# Designing a minibinder against a YbaB/EbfC family protein

The target was a YbaB/EbfC DNA-binding family protein from Pseudonocardiaceae, and the sequence used may represent just one domain.

Target sequence: MAEPTFGFDGARTEQELERWAAGVTAKAERYQEMQRQVTGVTGTAVSRDGVVTVVVDSGGAVTDIRFTDGIRNHTGDALSRLVSETMRTAQSRITDQVAEIMRTTVGDDPATVEAVVSNYRQRFPEPEPDQRDPRRRSREDLNDDDDFGDNPFRR

The starting binder was a helical miniprotein of 93 residues: SSDSVKEKIKKAKKIILKVLKKLLRLIKKNGGSEKLIKLIEEQIKIVKESKDFLDLVSVLAILKDILKSPIFKPVDEEVDPEKIIAELIEENS

The two are predicted to dock like this:
Amino acid sequence: MAEPTFGFDGARTEQELERWAAGVTAKAERYQEMQRQVTGVTGTAVSRDGVVTVVVDSGGAVTDIRFTDGIRNHTGDALSRLVSETMRTAQSRITDQVAEIMRTTVGDDPATVEAVVSNYRQRFPEPEPDQRDPRRRSREDLNDDDDFGDNPFRR
Amino acid sequence: SSDSVKEKIKKAKKIILKVLKKLLRLIKKNGGSEKLIKLIEEQIKIVKESKDFLDLVSVLAILKDILKSPIFKPVDEEVDPEKIIAELIEENS
């Protein structure tokens, strides 16, 4: 047989096929459970001053934004930055949840775990820390390429 | 970017579907178990309905397991699940 060859050999092969098929089926069920759990993941963040709350779904889409009356204390520019920061923080909280779900469902496949976690980390990077002073990113670092860095609007 | 990722997902879906359908035909032709047939049919459904990287990775992980089995020989030389996964990640590296 030139293509996948079932029935390589004898009765022993039949038992091996049944055991193998059961194993692959069990593994597929773990991946289905993983996907079901990931679909339920949300990210939530509240700005430091408590004025803005953002909720995102597992794909990073914003599903809720709430403001308090404290928005009156912000200029438009300041509020825009606060919303953007809060949204990125909410999105960044997806990755760790996905990573934990992957470890608890399919942790015996570390290559796939790393691939998925890397994908989420690329899509939803950690916010940059700089809250005490106006932070300087190294000047449009030539290709630091974070989301908002590689030319989403901010770069 | 974004559009490039969507095109890679569409390309990956096409390749994965071709491989899965070929596997299904060979399994049926060679008397494969009903459990295995149902598993492959389920993966085909997942790929057809998929719009997301995660769905495809899950199917590719299952394919990787199937293709590495000593019971199978490679179904198609142009398909390497690990390479397809790496290409999908490359968009985000």
């Amino acid at each position: 047989m030139a293509e996948p060859t079932f029935g390589f050999d004898g009765a022993r092969t039949e038992q091996e096929l049944e055991r193998w098929a059961a194993g692959v089926t069990a593994k597929a069920e773990r991946y289905q459970e993983m996907q079901r759990q990931v679909t339920g993941v949300t990210g939530t963040a509240v700005s430091r001053d408590g004025v803005v709350t953002v909720v995102v779904d597992s794909g990073g889409a914003v599903t809720d934004i709430r403001f308090t009356d404290g928005i009156r204390n912000h200029t438009g520019d300041a509020l825009s930055r606060l919303v953007s920061e809060t949204m990125r923080t909410a999105q960044s909280r997806i990755t760790d949840q996905v990573a934990e779900i992957m470890r608890t469902t399919v942790g015996d496949d570390p290559a796939t775990v790393e691939a998925v976690v890397s994908n989420y980390r690329q899509r939803f990077p950690e916010p940059e820390p700089d809250q005490r002073d106006p932070r300087r990113r190294s000047r449009e670092d030539l290709n630091d390429d974070d989301d908002f860095g590689d030319n989403p609007f901010r770069r | 970017s974004s559009d490039s990722v969507k095109e890679k997902i569409k390309k990956a879906k096409k390749i994965i579907l071709k491989v899965l359908k070929k596997l299904l035909r060979l399994i049926k032709k060679n008397g494969g178990s009903e459990k295995l047939i149902k598993l492959i049919e389920e993966q085909i459904k997942i790929v057809k309905e998929s719009k997301d990287f995660l769905d495809l990775v899950s199917v590719l992980a299952i394919l990787k397991d199937i293709l590495k089995s000593p019971i199978f020989k490679p179904v198609d030389e142009e398909v390497d699940p690990e390479k397809i996964i790496a290409e999908l990640i490359e968009e985000n590296s």

The site was mostly helical, spanning target residues Leu17 to Val38 and Asp109 to Arg123. It mixed aromatic and aliphatic side chains with polar and charged ones. All structures and binding changes described here were computational predictions, not experimental observations. Each mutant was built on the best design so far, called the working design, and compared with it.

## Mutant 1: I66F

Binder Ile66, in helix 3, rested against target Trp20 and Val24. Per the model, I66F probably did not alter affinity, and the starting binder remained the working design. Phenylalanine met the same residues, suggesting that the patch accepted a larger hydrophobic group without rewarding it.

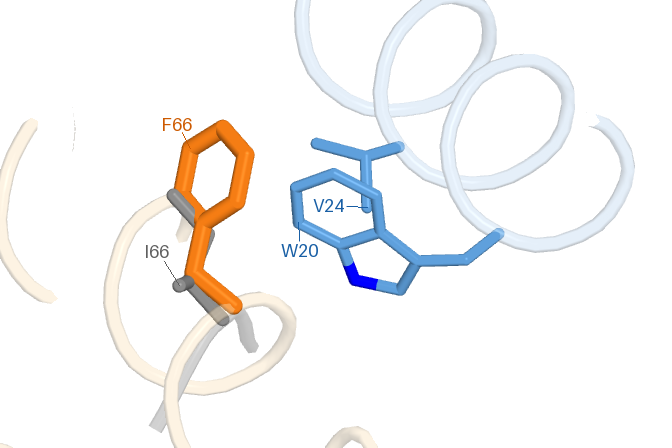
I66F beside target Trp20 and Val24, with the old side chain gray, the new one orange and target residues blue. The close-ups each come from a single predicted structure, whose polar contacts are dashed; only those that persist from model to model count as bonds in the text.

## Mutant 2: L54W

Binder Leu54, in helix 3, nestled among target Met34, Gln35, Val38 and Val116, and made a backbone hydrogen bond with Gln35. As far as predicted binding went, L54W was detrimental, and it was dropped. The model could not place the mutant reliably. Perhaps the broad, rigid indole fitted this largely aliphatic patch less well than leucine.

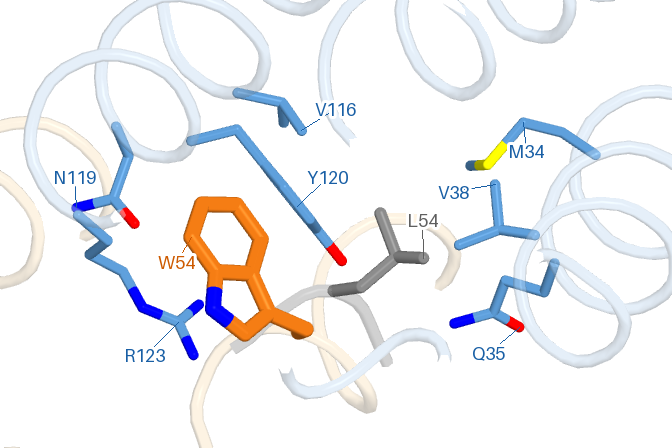
L54W with nearby target residues, including Met34, Gln35, Val38 and Val116.

## Mutant 3: I46H, V57N and I66F

Binder Ile46, in helix 2, grazed target Gln32. In helix 3, Val57 grazed target Thr112 and Val116, while Ile66 lay against Trp20 and Val24.

The computed effect on binding was unfavorable, so the swaps were discarded. No dependable pose emerged. Since I66F alone had been neutral, suspicion fell on the two polar replacements, which may have disturbed the binder's own packing.

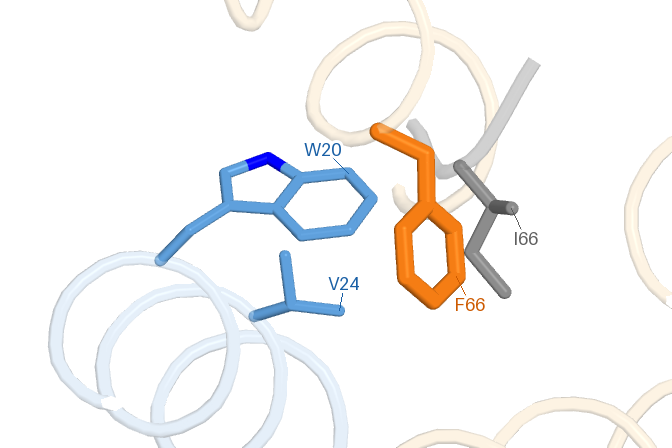
I66F with target Trp20 and Val24.

## Mutant 4: S33N

Binder Ser33, in the loop before helix 2, only brushed target Ala21. Per the model, S33N probably boosted affinity, and this mutant became the working design.

Asn33 formed a hydrogen bond with target Glu18, and binder Ile27 gained contact with target Phe8. The longer amide side chain plausibly reached a carboxylate that serine could not.

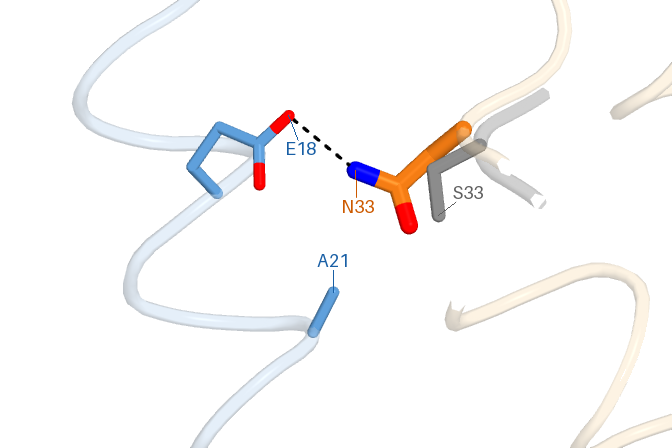
S33N with target Glu18 and Ala21.

## Mutant 5: K35R and E42R

In binder helix 2, Lys35 leaned on target Thr25, and Glu42 had marginal contact with target Gln32. For predicted binding, the pair was beneficial, and both swaps joined S33N in the working design.

Arg35 made a salt bridge with target Glu18 and lay along Ala21, Ala22 and Thr25, while Arg42 settled against Gln32. Binder Ile27 and Phe72 lost contact with target Phe8. Arginine can pair a charged tip with a long stem that covers small residues, which may explain the gain, although the swaps were not separated.

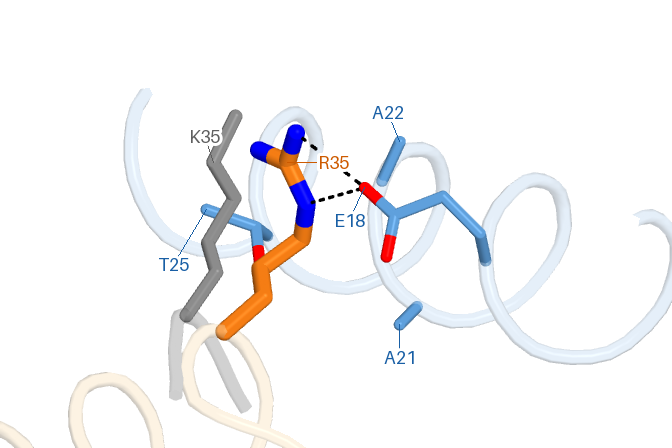
K35R with target Glu18, Ala21, Ala22 and Thr25.

## Mutant 6: A61L and S93N

Binder Ala61, in helix 3, sat against target Tyr31, and the terminal Ser93 hydrogen-bonded to target Gln122. The computed effect was neutral, leaving the working design unchanged.

Leu61 reached target Thr112 as well as Tyr31, and Asn93 hydrogen-bonded to target Asn119 and Gln122. Binder Ile71 traded target Leu17 for Phe8, among other changes. The added contacts did not translate into a predicted gain.

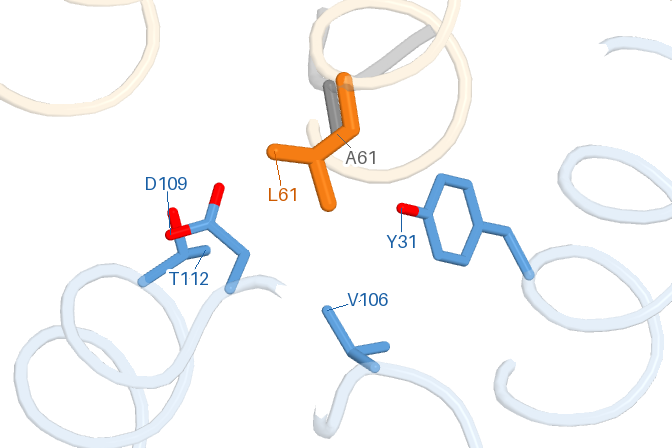
A61L with target Tyr31, Val106, Asp109 and Thr112.

## Mutant 7: L36Q and S93I

Binder Leu36, in helix 2, contacted target Leu17, Trp20 and Ala21, while Ser93 bonded to target Gln122. Per the model, these swaps probably lowered affinity sharply, and neither was kept.

Gln36 had the same neighbors, and Ile93 held Gln122 through a backbone hydrogen bond. However, the pose shifted, and binder Asn33 and Arg35 both lost target Glu18. A polar amide on a hydrophobic patch was a plausible cause, though S93I could have contributed.

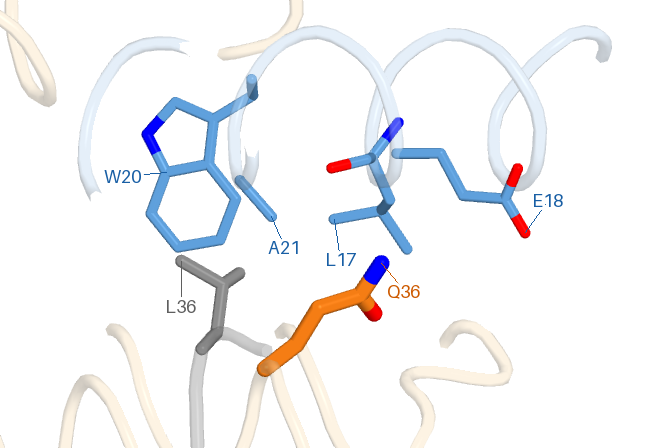
L36Q with target Leu17, Glu18, Trp20 and Ala21.

## Mutant 8: L36F and D55S

Binder Leu36 covered target Leu17, Trp20 and Ala21, and Asp55, in helix 3, hydrogen-bonded to target Gln35. In terms of modelled binding, the pair was neutral and was not adopted.

Phe36 retained only Trp20, while Ser55 preserved the bond to Gln35. Binder Ile27, Ile71 and Phe72 gained contact with target Phe8. Keeping one position hydrophobic and the other able to hydrogen-bond may have sufficed.

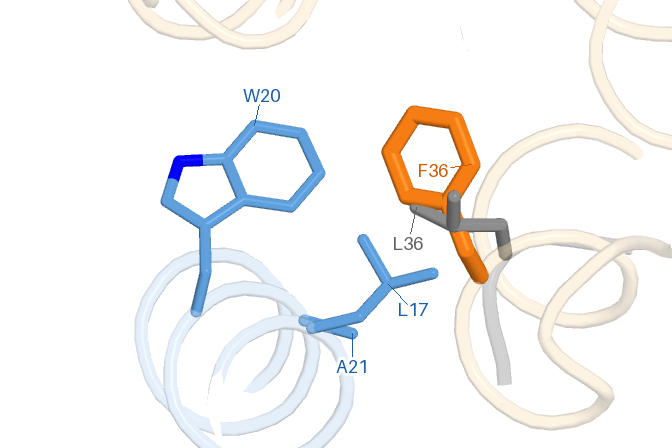
L36F with target Leu17, Trp20 and Ala21.

## Mutant 9: N30I, L54F and K73F

Binder Asn30, in a loop, touched target Phe8, and Leu54 sat among target Met34, Val38 and Val116. Lys73, in binder helix 4, had no consistent partner. The predicted effect was strongly unfavorable, and the set was dropped.

Ile30 and Phe73 both reached target Phe6, and Phe54 added Gln35 and Tyr120. These contacts did not explain the loss. A poorly fitting ring at position 54 would echo L54W, but that remained an inference.

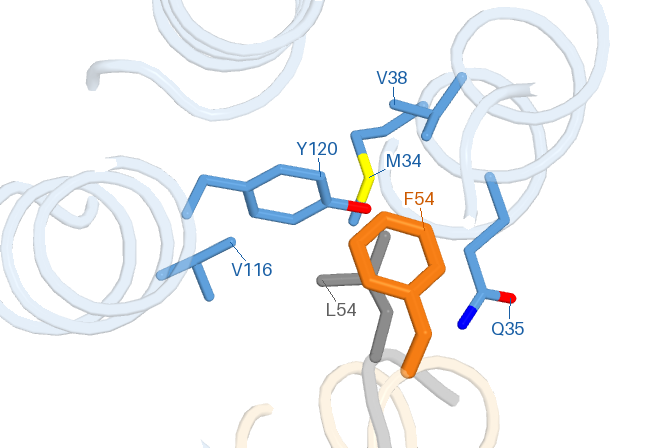
L54F with target Met34, Gln35, Val38, Val116 and Tyr120.

## Mutant 10: L54A, I66Q and I89M

Binder Leu54 lay against target Met34, Val38 and Val116, and Ile66 against Trp20. Ile89, in binder helix 5, contacted target Ala115 and Asn119, with a backbone hydrogen bond to the latter.

Per the model, the combination probably lowered affinity greatly, and it was discarded. Its placement on the target was uncertain. Shrinking residue 54 and making residue 66 polar could each have weakened hydrophobic contact, but no swap could be singled out.

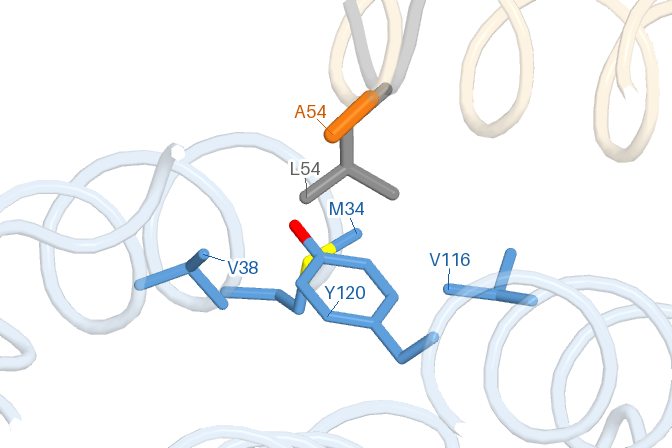
L54A laid onto the working design's pose, with target Met34, Val38, Val116 and Tyr120.

## Mutant 11: S58I

Binder Ser58, in helix 3, lay against target Tyr31 and Gln35. As far as predicted binding went, S58I was neutral, so serine stayed. Ile58 additionally reached target Met34, while binder Ile62 lost contact with target Lys27. The changes may have offset each other.

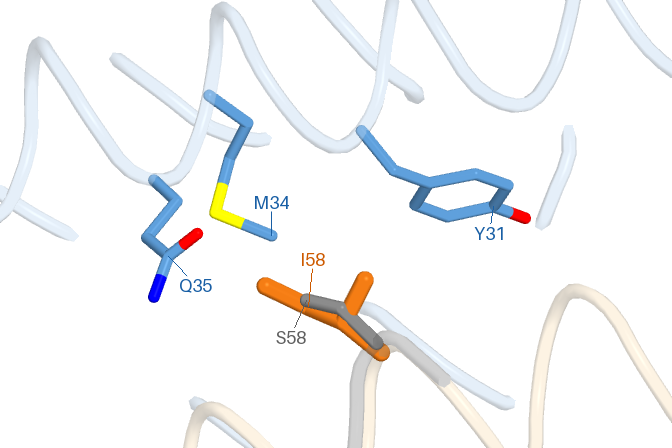
S58I with target Tyr31, Met34 and Gln35.

## Mutant 12: L54E and N92F

Binder Leu54 occupied the patch formed by target Met34, Val38 and Val116, while Asn92, in the binder's tail, skimmed target Arg123. The computed effect on binding was strongly unfavorable, and both swaps were dropped.

The model settled on no trustworthy arrangement. Burying a carboxylate among nonpolar side chains is costly, making L54E the likelier cause, although N92F was not tested alone.

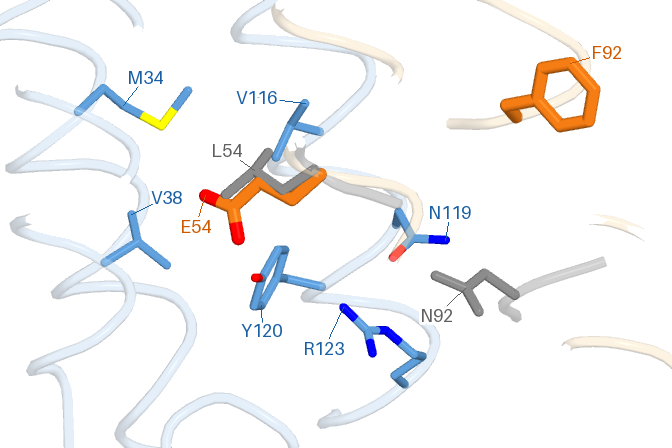
L54E and N92F laid onto the working design's pose, with target Met34, Val38, Val116, Asn119, Tyr120 and Arg123.

## Mutant 13: N92M

Binder Asn92 made only glancing contact with target Arg123. Per the model, N92M probably left affinity unchanged, and it was not retained. Met92 merely brushed target Asn119, suggesting that neither side chain contributed much at this edge of the interface.

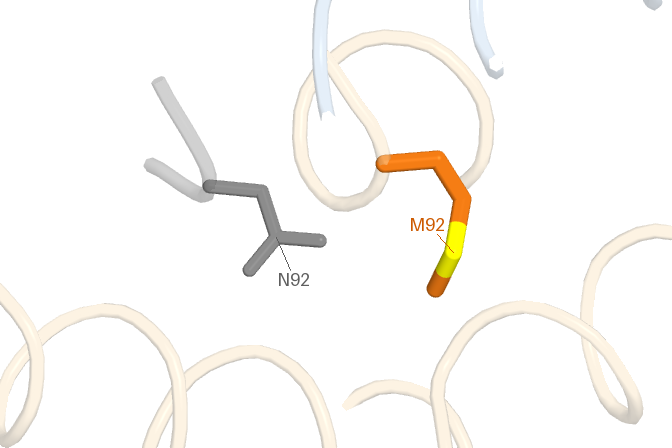
N92M, with the old binder laid onto the new pose and no target residue close enough to be drawn.

## Mutant 14: R35I

Binder Arg35 formed a salt bridge with target Glu18 and stretched across Ala21, Ala22 and Thr25. For predicted binding, R35I was detrimental, so arginine stayed.

Ile35 kept only Ala21, and binder Asn33 also lost its bond to Glu18. A new hydrogen bond between binder Ser58 and target Gln35 evidently did not compensate. This single swap supported the value of arginine's reach and charge.

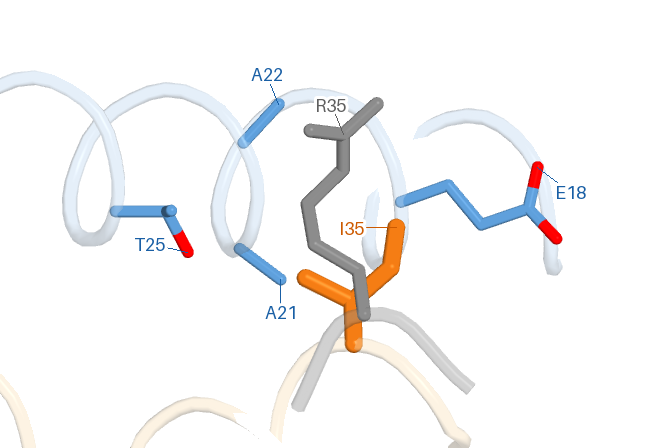
R35I with target Glu18, Ala21, Ala22 and Thr25.

## Mutant 15: N33S, A61L and I66L

Binder Asn33 touched target Leu17 and hydrogen-bonded to Glu18, while binder Ala61 and Ile66 met target Tyr31 and Trp20, respectively. The modelled effect was neutral, and the working design stood.

Ser33 gave up the hydrogen bond, Leu61 stayed on Tyr31, Leu66 added target Val24, and binder Ile46 gained target Gln32. Either these gains offset the reversal of S33N, or Asn33 mattered less once Arg35 also engaged Glu18.

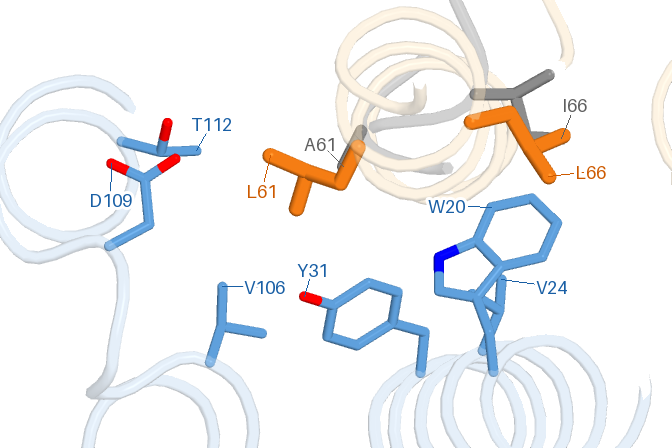
A61L and I66L with nearby target residues, including Trp20, Val24, Tyr31 and Thr112.

## Mutant 16: R35F, F72Y and I89V

Binder Arg35 paired with target Glu18 and covered Ala21, Ala22 and Thr25. The binder's loop residue Phe72 rested on target Trp20, and Ile89 on Ala115 and Asn119.

Per the model, these swaps probably caused a large drop in affinity, and the set was discarded. Phe35 only grazed Ala21 and Thr25, Tyr72 had no lasting target contact, and Val89 kept Asn119 but lost Ala115. Losing the salt bridge probably contributed, as with R35I, and losing the Trp20 contact may have compounded it.

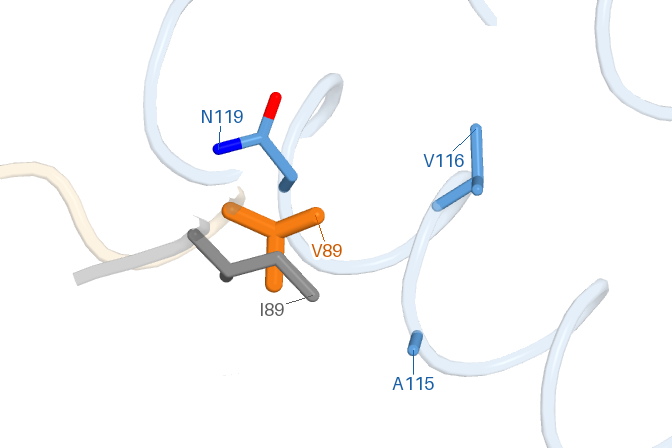
I89V with target Ala115, Val116 and Asn119.

## Mutant 17: L39M

Binder Leu39, in helix 2, sat against target Val24. As far as computed binding went, L39M was neutral and was not carried forward. Met39 contacted target Thr25 and Ala28 instead, apparently exchanging one modest contact surface for another.

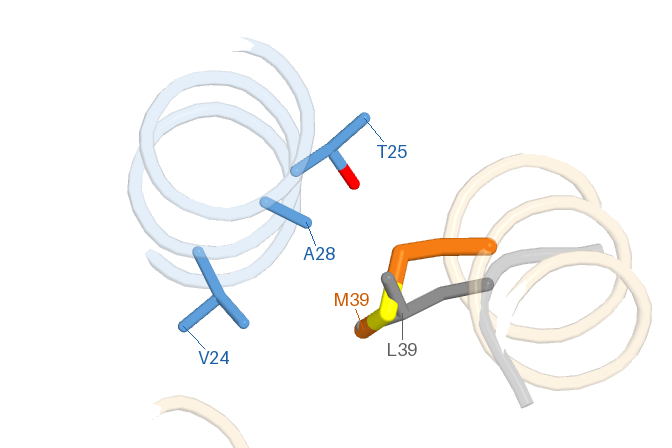
L39M with target Val24, Thr25 and Ala28.

## Mutant 18: S69H, I89V and S93N

Binder Ser69, in the loop after helix 3, touched target Trp20. Ile89 lay against target Ala115 and Asn119, and Ser93 hydrogen-bonded to Gln122. The predicted effect was favorable, and all three swaps entered the working design.

His69 contacted target Leu17 and Trp20, both of which binder Ile71 relinquished. Val89 preserved isoleucine's contacts, including the backbone hydrogen bond, while Asn93 only skimmed Gln122. Binder Leu39 gained target Thr25, Ile46 gained Gln32, and Lys64 gained a hydrogen bond to Thr112. The histidine ring may have covered its patch better than serine, but no swap was isolated.

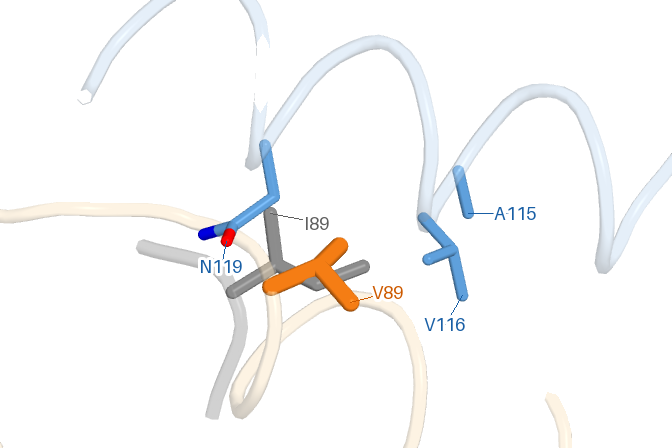
I89V with target Ala115, Val116 and Asn119.

## The final design

Mutant 18 was the best design overall, carrying S33N, K35R, E42R, S69H, I89V and S93N. It was predicted to bind far better than the starting binder, with a confidently modelled interface.

Final sequence: SSDSVKEKIKKAKKIILKVLKKLLRLIKKNGGNERLIKLIERQIKIVKESKDFLDLVSVLAILKDILKHPIFKPVDEEVDPEKIIAELVEENN

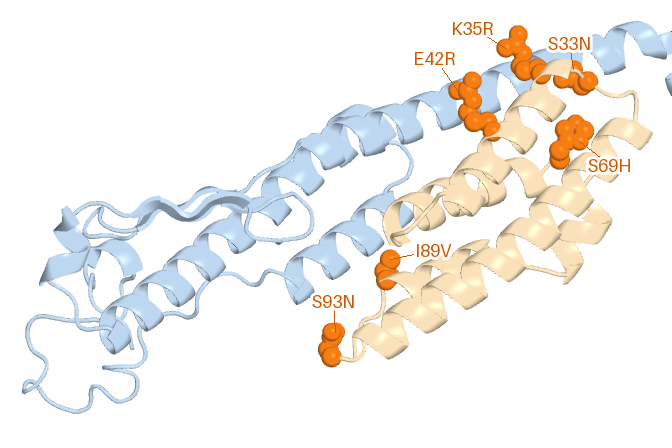
The final complex, with the target pale blue, the binder pale orange and side chains that differ from the start as orange spheres.

## What this target wanted from a binder

The predictions favored leucine at binder position 54, against target Met34, Val38 and Val116. Every mutant that replaced it fared worse, although only tryptophan was tested alone. They also favored arginine at binder position 35, reaching target Glu18, with Asn33 as a helpful but possibly dispensable partner.

Around target Leu17, Trp20 and Val24, the model preferred hydrophobic side chains at binder positions 36, 39 and 66, with some freedom of shape, alongside the rings of His69 and Phe72. Binder Ala61 and Ile62 covered target Tyr31, Arg42 met Gln32, and Val89 lay against Ala115 and Asn119. Binder Asp55 hydrogen-bonded to target Gln35, while Lys64 and Asp65 formed salt bridges with target Asp109 and Lys27, respectively. Those two salt bridges were never tested by a swap.

The predictions argued against aromatic, tiny or charged residues at binder position 54, hydrophobic replacements for Arg35 and, less certainly, polar residues at 36 or 66. Extra hydrophobic bulk at 58, 61 or 66 brought no evident gain, so additional contacts alone were a poor guide to predicted affinity.